Side-chain changes in a minibinder against a Bacteroides RNA 2',3'-cyclic phosphodiesterase

The target is RNA 2',3'-cyclic phosphodiesterase from Bacteroides.

Target sequence: MRIYIGVDLPAYVKQSLFESQLQMKKLGLKGSWKPMEYLHITLEFLGETADESIPVLAKIIDKIALENKAFRLHIDRLGAFPSFPRAHTLWAGVGGSVNKLFELWACIHEELEKNGFVLQKSPFKPHISLLSRPKELVDLSSFSLKRPGQFTISEVIIFESKQVDGKRIYPALHRARLKM

Starting binder sequence: GYSFEYYKSKAKEYLEKKDPPMSNEFIWMAKEYLKKHGKSKKLTEEIDKVGDKMQDEYPDEELSKLFQ

Predicted structure:
């Protein structure tokens, strides 16, 4: 199974981001748009993972969730990886209790390494992917993401990434609730 | 300068070497070349095939991590 760990967004935040995607489409931006139901923040990408490791992973994530409080974020500026002139990914950034998001990521990263998972060493850069592979550069200098207000991160989720009938889907395999 | 065929060749080469970031750089250099030297639907489709292969070989989350 291809596995990643992430946090989901409330429906109203997903709706607001979807409206921003529509505005960017109206400006002529084309590519592979992330479906509204799959908008999320990825904390860790594990890649191909043995099915037998999923129960171990779930226990680790449950333990970490018990040790970390829920926290608030808000949508921030539009960004690009690697850069706007060379974009492969356009994304929404987050603000608010970003220090808590980094702490949650660090707990997960460290505990997974201790348990023998092989992780990529690139820095954690929190983001919500909106579009992959823009086909053309479009002037976004006057564009701003809609801002739906603050939202609460209250769960850590183990997702599978799989193809079904030529479509990539992201079923949740496990959900762990953060402390209140 | 370099030609469109050079940029396309490099985009393919780096994808075969499992280097999506470098492949992406050459994809955009190929597209910039076409913008400066005359758009071509055929050549745009040729370079877009390299990007399509990249998306087929890598999940979005993996590519996003690689491009950070």
């Amino acid at each position: 199974m291809r596995i990643y760990i992430g946090v989901d967004l409330p429906a109203y935040v997903k709706q607001s981001l979807f409206e921003s995607q529509l505005q960017m489409k109206k400006l002529g931006l084309k590519g592979s748009w992330k479906p509204m139901e799959y908008l999320h923040i990825t904390l860790e990408f594990l890649g191909e993972t043995a099915d037998e490791s999923i129960p171990v992973l779930a226990k680790i994530i449950d333990k970490i969730a018990l040790e970390n409080k829920a926290f608030r974020l808000h949508i921030d500026r539009l960004g690009a990886f690697p850069s706007f002139p060379r974009a492969h990914t356009l994304w929404a950034g987050v603000g608010g209790s970003v220090n808590k998001l980094f702490e949650l990521w660090a707990c997960i990263h460290e505990e997974l390494e201790k348990n023998g998972f092989v992780l990529q060493k690139s820095p954690f850069k929190p983001h919500i992917s909106l579009l992959s592979r823009p086909k053309e550069l479009v002037d976004l200098s006057s564009f701003s993401l809609k801002r739906p207000g603050q939202f609460t991160i209250s769960e850590v989720i183990i997702f599978e990434s799989k193809q079904v009938d030529g479509k990539r889907i992201y079923p949740a395999l496990h959900r762990a609730r953060l402390k209140m | 300068g370099y030609s469109f065929e050079y940029y396309k060749s490099k985009a393919k080469e780096y994808l075969e070497k499992k280097d999506p970031p470098m492949s992406n750089e050459f994809i955009w250099m190929a597209k910039e070349y076409l913008k400066k030297h005359g758009k071509s639907k055929k050549l745009t489709e040729e370079i877009d095939k390299v990007g399509d292969k990249m998306q087929d070989e890598y999940p979005d989350e993996e590519l996003s991590k690689l491009f950070q």

All structures and effects described here come from computation, and none is measured in an experiment.

The first candidate changes binder Asp52 to Glu, Met54 to Gln, Glu62 to Ser and Ser64 to Met, for a large predicted loss. In the parent sequence, Asp52 forms salt bridges with target Arg133 and Lys135, Met54 grazes target His88, Glu62 lies against target Phe45, and Ser64 hydrogen-bonds to target His127. The candidate cannot be placed reliably on the target, so its contacts are unknown and it is set aside.

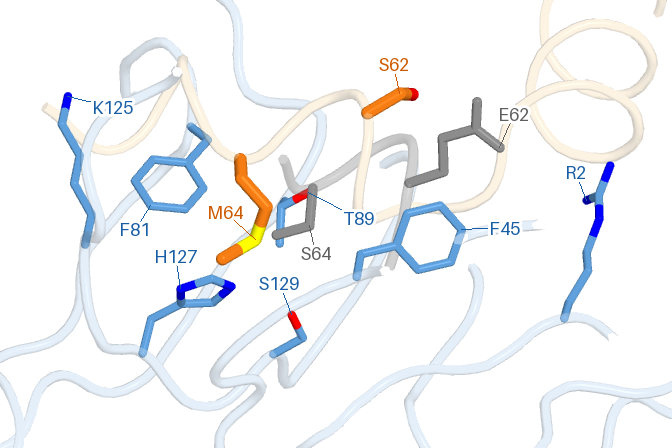
Binder Ser64 to Met and Glu62 to Ser, overlaid on the parent pose near target Phe45, Phe81 and His127, with old side chains gray, new ones orange and target residues blue. Dashes in these pictures mark polar contacts in a single prediction; the text counts only contacts that most of the models share.

Changing binder Glu25 to Arg, Glu32 to Trp, Glu57 to Ile and Phe67 to Lys is predicted to weaken binding greatly. Glu25 and Glu32, in helix 2, both pair with target Arg86, while Phe67, in helix 4, nestles against target Phe81, Pro82 and His88. Glu57 has no lasting contact. No dependable pose emerges, plausibly because Arg86 loses its acidic partners and a charge replaces a well-packed ring. The parent sequence stays.

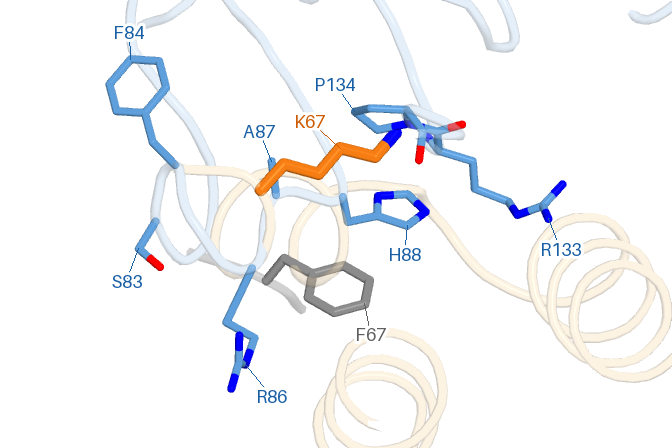
Binder Phe67 to Lys, overlaid on the parent pose near target Arg86, Ala87 and His88.

With binder Glu25 to Asn, Trp28 to Phe, Met54 to Tyr and Pro59 to Trp, the predicted effect is strongly negative. Trp28 ordinarily touches target Arg86, Pro134, Glu136 and Leu137 and hydrogen-bonds to the backbone of target Ala87. Phe lacks the ring NH for that bond, and Asn lacks the charge of Glu25. With the pose uncertain, no single change can be blamed, and all are dropped.

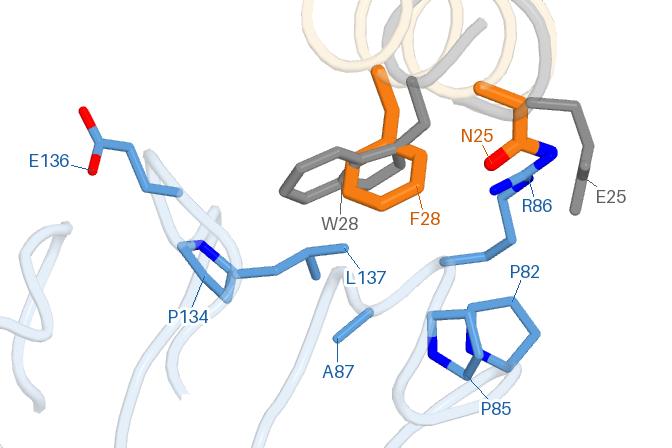
Binder Trp28 to Phe and Glu25 to Asn, overlaid on the parent pose near target Arg86, Ala87, Pro134 and Leu137.

Binder Gln55 to Asp, in helix 3, leaves predicted binding about the same. Gln hydrogen-bonds to target His88 and leans on target Arg133. Asp stays against Arg133 and gains a salt bridge to it, but gives up the His88 bond. Binder Asp48 also loses its backbone hydrogen bond with Arg133, and binder Glu61 leaves target Tyr170. These effects seem to cancel, and the parent sequence is kept.

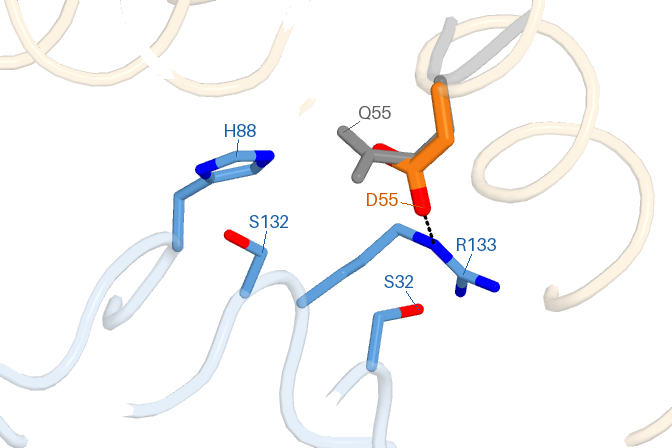
Binder Gln55 to Asp, with target His88, Ser132 and Arg133.

The next candidate changes binder Pro59 to Trp, and the predicted effect is neutral. From the loop before helix 4, Pro touches target Arg2, and the larger Trp also reaches target Phe45 and Gly47. However, binder Asp48 and Glu61 lose their salt bridges to target Arg133 and Lys34, respectively, and Glu61 parts from target Tyr4. The added packing apparently only offsets these losses, so Pro remains.

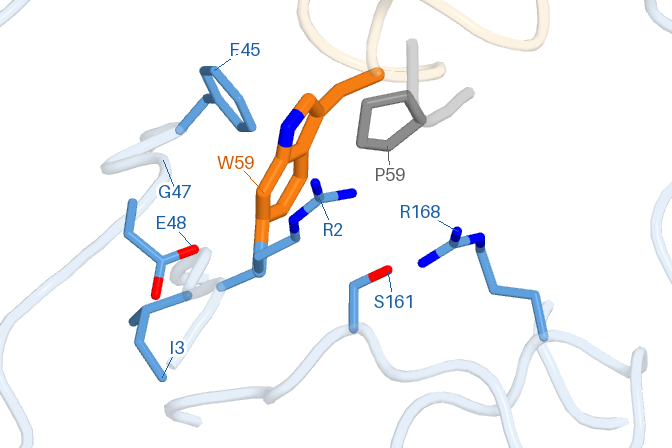
Binder Pro59 to Trp, with target Arg2, Phe45 and Gly47.

Binder Glu25 to Arg, Glu61 to Met and Glu62 to Lys are together predicted to destabilize the complex severely. The changes remove the acids that pair with target Arg86 and Lys34, and replace Glu62 beside target Phe45. The pose is unresolved, but adding positive charge opposite a basic surface is a likely cause. None is retained.

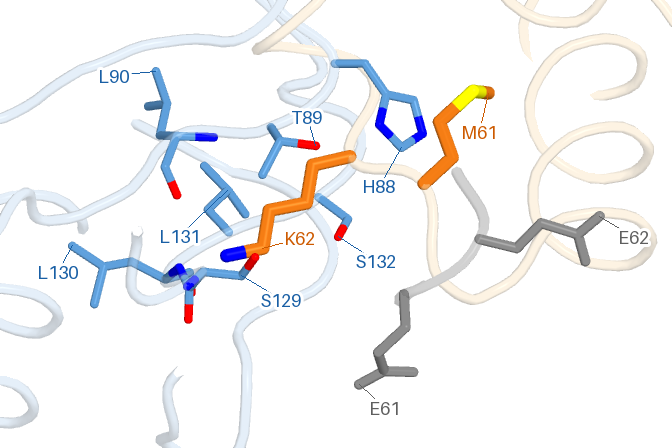
Binder Glu61 to Met and Glu62 to Lys, overlaid on the parent pose near target His88, Ser129 and Ser132.

Binder Asn24 to Pro gives a large predicted loss on its own. Asn24, in helix 2, hydrogen-bonds to the backbone of target Arg86. Proline cannot donate such a bond and may also distort the helix, and either could explain why no credible pose is found. Asn24 stays.

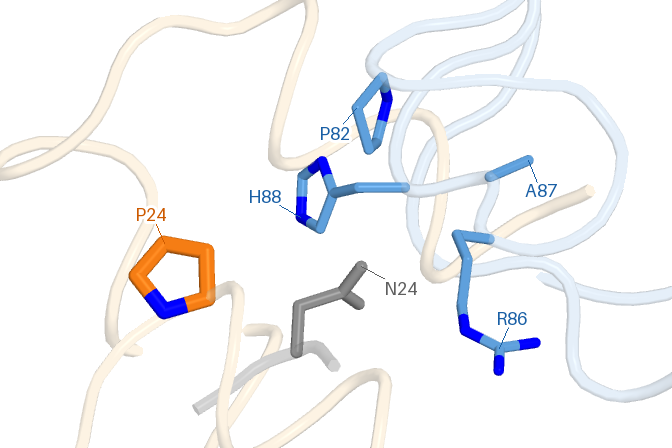
Binder Asn24 to Pro, overlaid on the parent pose near target Arg86 and Ala87.

Combining binder Asp48 to Asn, Gly51 to Asn, Glu61 to Ser and Gln68 to Arg is expected to hurt badly. In the parent sequence, Asp48 and Gly51 engage target Arg133, Glu61 pairs with target Lys34 beside several aromatic rings, and Gln68 rests on target Phe81 and Lys125. The candidate has no trustworthy pose and is discarded. Again the binder has become less negative, which may contribute.

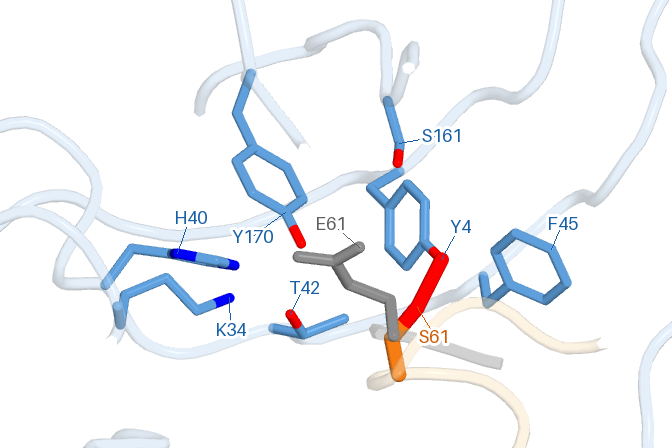
Binder Glu61 to Ser, with target Tyr4, Lys34, Phe45 and Tyr170.

For binder Gly51 to Glu, Asp60 to Lys, Leu63 to Ile and Lys65 to Leu, the predicted effect is sharply negative. Lys60 reverses the charge that paired with target Lys34, and Glu51 adds bulk where the binder backbone meets target Arg133. Leu63 and Lys65 had touched target His88 and Gln120, respectively. Repulsion and crowding are possible explanations, though the pose is too uncertain to tell. The parent sequence stands.

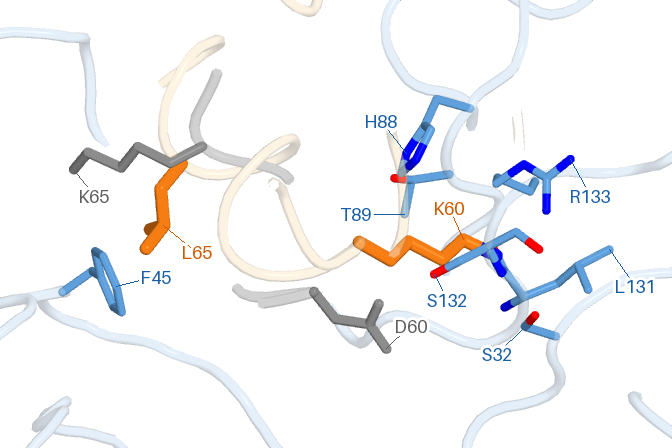
Binder Asp60 to Lys and Lys65 to Leu, overlaid on the parent pose near target Phe45, His88 and Arg133.

Binder Pro59 to Asp is predicted to strengthen binding. Where Pro only touched target Arg2, Asp forms salt bridges with target Arg2 and Arg168, hydrogen-bonds to target Ser161 and meets target Phe45. Binder Glu61 gains hydrogen bonds to target His40 and Thr42, although it leaves target Tyr170 and binder Asp48 loses its backbone bond with target Arg133. Since Trp made little difference here, this site seems to reward negative charge more than bulk. The candidate becomes the parent sequence.

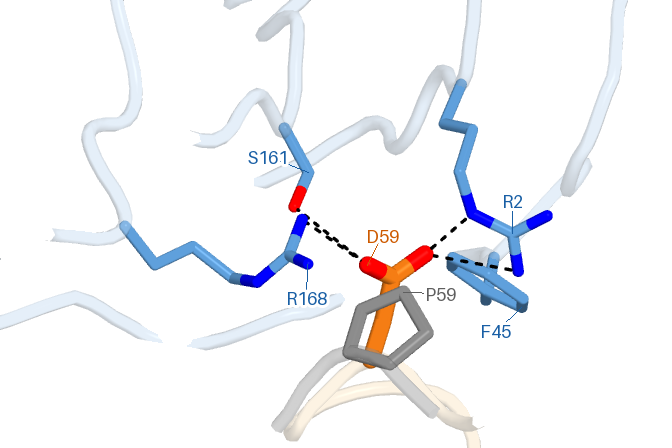
Binder Pro59 to Asp, with target Arg2, Phe45, Ser161 and Arg168.

Lengthening binder Asp60 to Glu, in helix 4, brings a predicted loss. Glu keeps the salt bridge to target Lys34 and adds hydrogen bonds to target Ser132 and Tyr170. Across the interface, though, binder Trp28 separates from target Glu136 and binder Glu32 loses its bridge to target Arg86. The local gain may come at the expense of helix 2, and the change is not adopted here.

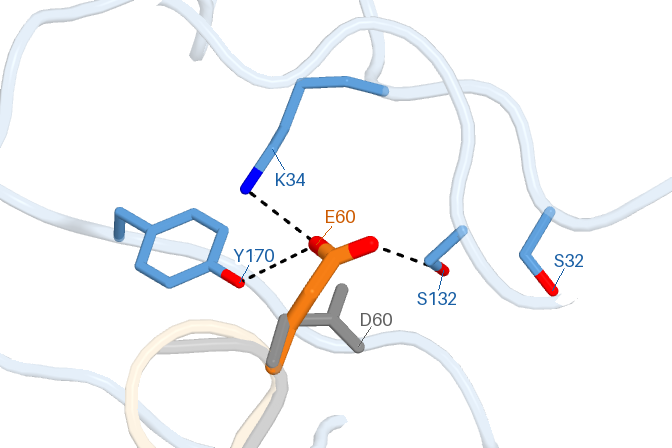
Binder Asp60 to Glu, with target Lys34, Ser132 and Tyr170.

A candidate with binder Glu25 to Lys, Lys31 to Gln and Phe67 to Gln is predicted to weaken binding substantially. It reverses the charge facing target Arg86, replaces the Lys that hydrogen-bonds to the backbone of target Lys135, and removes the ring lying against target Phe81, Pro82 and His88. Any of these could contribute. No firm pose is obtained, and the parent sequence is unchanged.

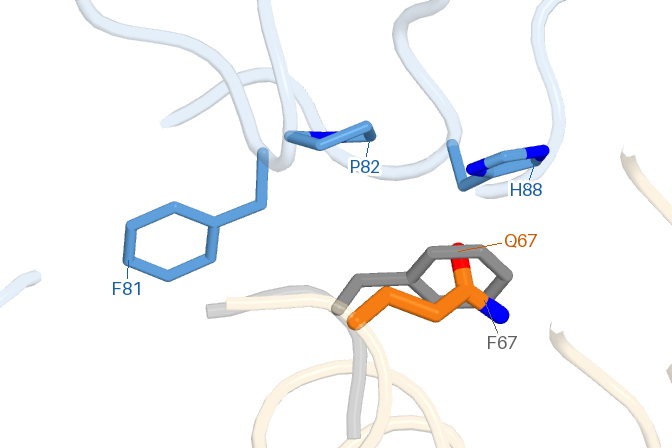
Binder Phe67 to Gln, with target Phe81, Pro82 and His88.

Binder Glu46 to Lys, Gln55 to Asp, Glu57 to Gln and Asp59 to Thr produce a steep predicted loss, with no reliable pose. Glu46 and Glu57 make no persistent target contact, and Asp55 was tolerated earlier. Suspicion therefore falls on Thr59, which cannot form salt bridges with target Arg2 and Arg168, and on the overall drop in negative charge. The set is rejected.

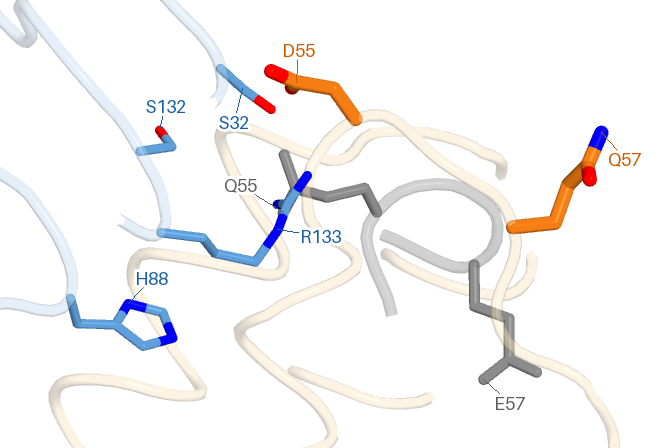
Binder Gln55 to Asp and Glu57 to Gln, with target His88, Ser132 and Arg133.

Binder Tyr7 to Leu, Gln55 to Asp and Asp60 to Glu are together predicted to stabilize the complex. Asp55 trades hydrogen bonds with target His88 and Ser132 for a salt bridge to target Arg133. Glu60 keeps target Lys34 and picks up Ser132, and binder Lys39 gains a bridge to target Glu136. Position 7, in helix 1, has no lasting contact either way. Alone, Asp55 was neutral and Glu60 unfavorable in the predictions, so the benefit seems to depend on context, and the contacts do not fully explain it. All three changes enter the parent sequence.

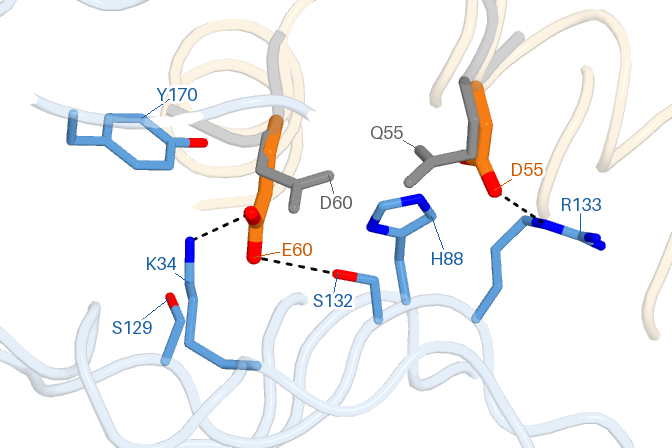
Binder Gln55 to Asp and Asp60 to Glu, with target Lys34, His88, Ser132 and Arg133.

Changing binder Glu25 to Ala, Lys39 to His, Ser64 to Val and Lys65 to Pro is expected to hurt considerably. Val64 exchanges a hydrogen bond with target His127 for packing against target Phe81 and Thr89, and Pro65 still touches target Gln120, though it may strain helix 4. Binder positions 25 and 32 both lose their bridges to target Arg86, and position 39 loses target Glu136. The new packing apparently cannot compensate, and the candidate is dropped.

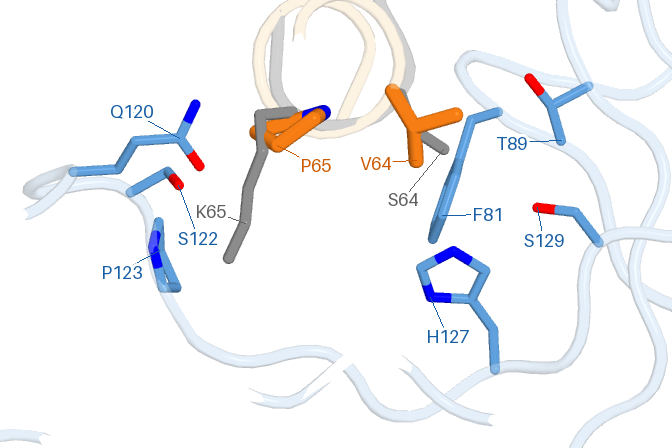
Binder Ser64 to Val and Lys65 to Pro, with target Phe81, Thr89, Gln120 and His127.

The predicted effect of binder Glu32 to Asp, Gly51 to Lys, Glu60 to Asp and Leu63 to Met is strongly negative. Asp32 and Met63 keep their respective partners, target Arg86 and His88. Lys51 lies along target Arg133 and bonds to the backbone of target Pro134, while Asp60 abandons target Lys34 and Ser132 for Arg133. Binder Asp52 loses Arg133, and binder Asp59 loses target Phe45. Lys51 may be upsetting the acids around Arg133, but its effect is not isolated. The parent sequence is retained.

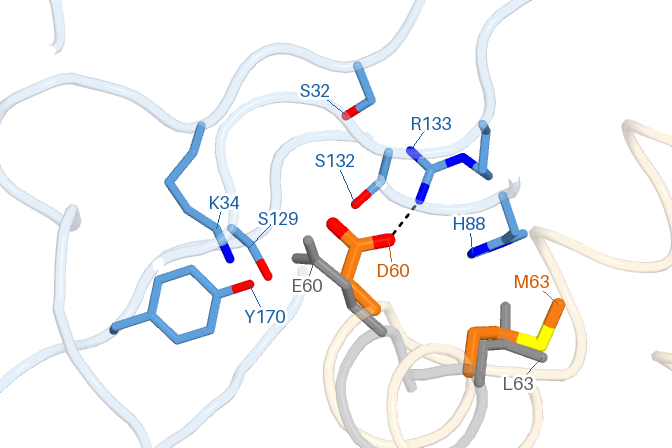
Binder Glu60 to Asp and Leu63 to Met, with target Lys34, His88, Ser132 and Arg133.

Binder Lys39 to Phe, Glu61 to Gln and Phe67 to Gln are predicted to destabilize the complex greatly. They remove the bridge to target Glu136, neutralize the acid beside target Tyr4, Thr42 and Phe45, and take the ring away from target Phe81, Pro82 and His88. The pose is undetermined, leaving each change's share unknown, and none carries forward.

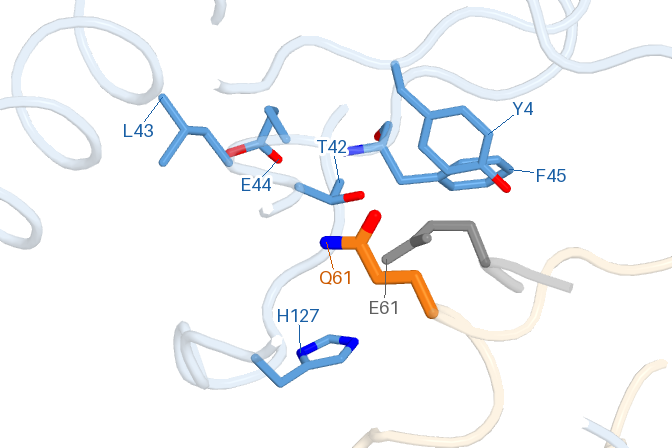
Binder Glu61 to Gln, with target Tyr4, Thr42 and Phe45.

Binder Phe4 to Tyr, Met22 to Lys, Thr44 to Ser and Asp48 to Glu yield a predicted gain. Positions 4, 22 and 44 make no sustained target contact before or after. In the parent sequence, Asp48 only brushes target Arg133 and Lys135, whereas the longer Glu forms salt bridges with both. Binder Lys31 also gains a hydrogen bond to the backbone of target Pro134. The extra reach is a plausible explanation, although Glu48 is not tested alone. All four changes are kept.

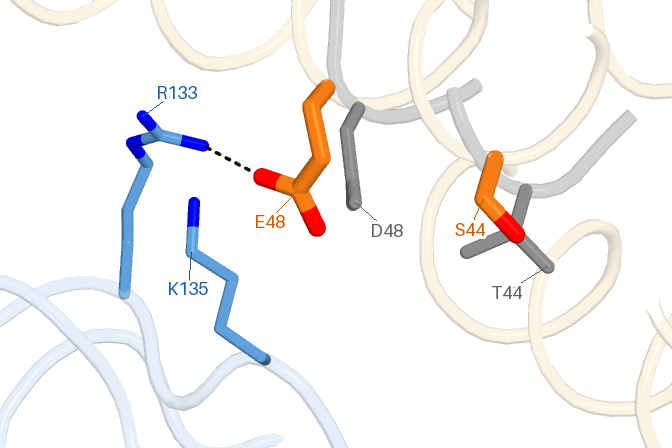
Binder Asp48 to Glu and Thr44 to Ser, with target Arg133 and Lys135.

This candidate is the best overall, with a confidently modelled interface and a large predicted gain over the start. It carries Phe4 to Tyr, Tyr7 to Leu, Met22 to Lys, Thr44 to Ser, Asp48 to Glu, Gln55 to Asp, Pro59 to Asp and Asp60 to Glu.

Final binder sequence: GYSYEYLKSKAKEYLEKKDPPKSNEFIWMAKEYLKKHGKSKKLSEEIEKVGDKMDDEYDEEELSKLFQ

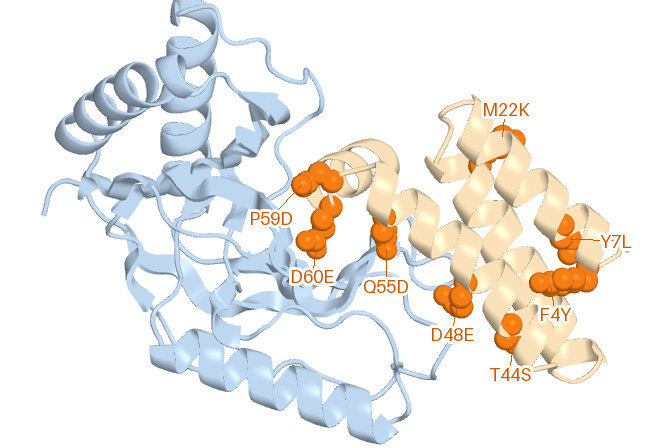
The final complex, with the target pale blue, the binder pale orange and side chains that differ from the start as orange spheres.

For this target, the predictions favor a binder with acids placed against the basic side chains: Glu25 and Glu32 at target Arg86, Glu48, Asp52 and Asp55 around target Arg133, Asp59 and Glu62 at target Arg2, and Glu60 at target Lys34. Of these, Asp59 has the clearest support from a single change. Binder Glu61 adds a hydrogen bond to target Thr42, and binder Lys39 supplies a positive partner for target Glu136.

The favored designs also keep hydrophobic contacts, with binder Trp28 between target Arg86 and the Pro134 to Leu137 loop, Leu63 against target His88, and Phe67 against target Phe81, Pro82 and His88. Binder Asn24 and Lys31 provide hydrogen bonds to the target backbone. The predictions argue against proline at binder position 24 and, less directly because the changes came in groups, against removing or reversing interface acids, enlarging Gly51, or making Phe67 polar. A new contact is expected to help most when the rest of the interface holds.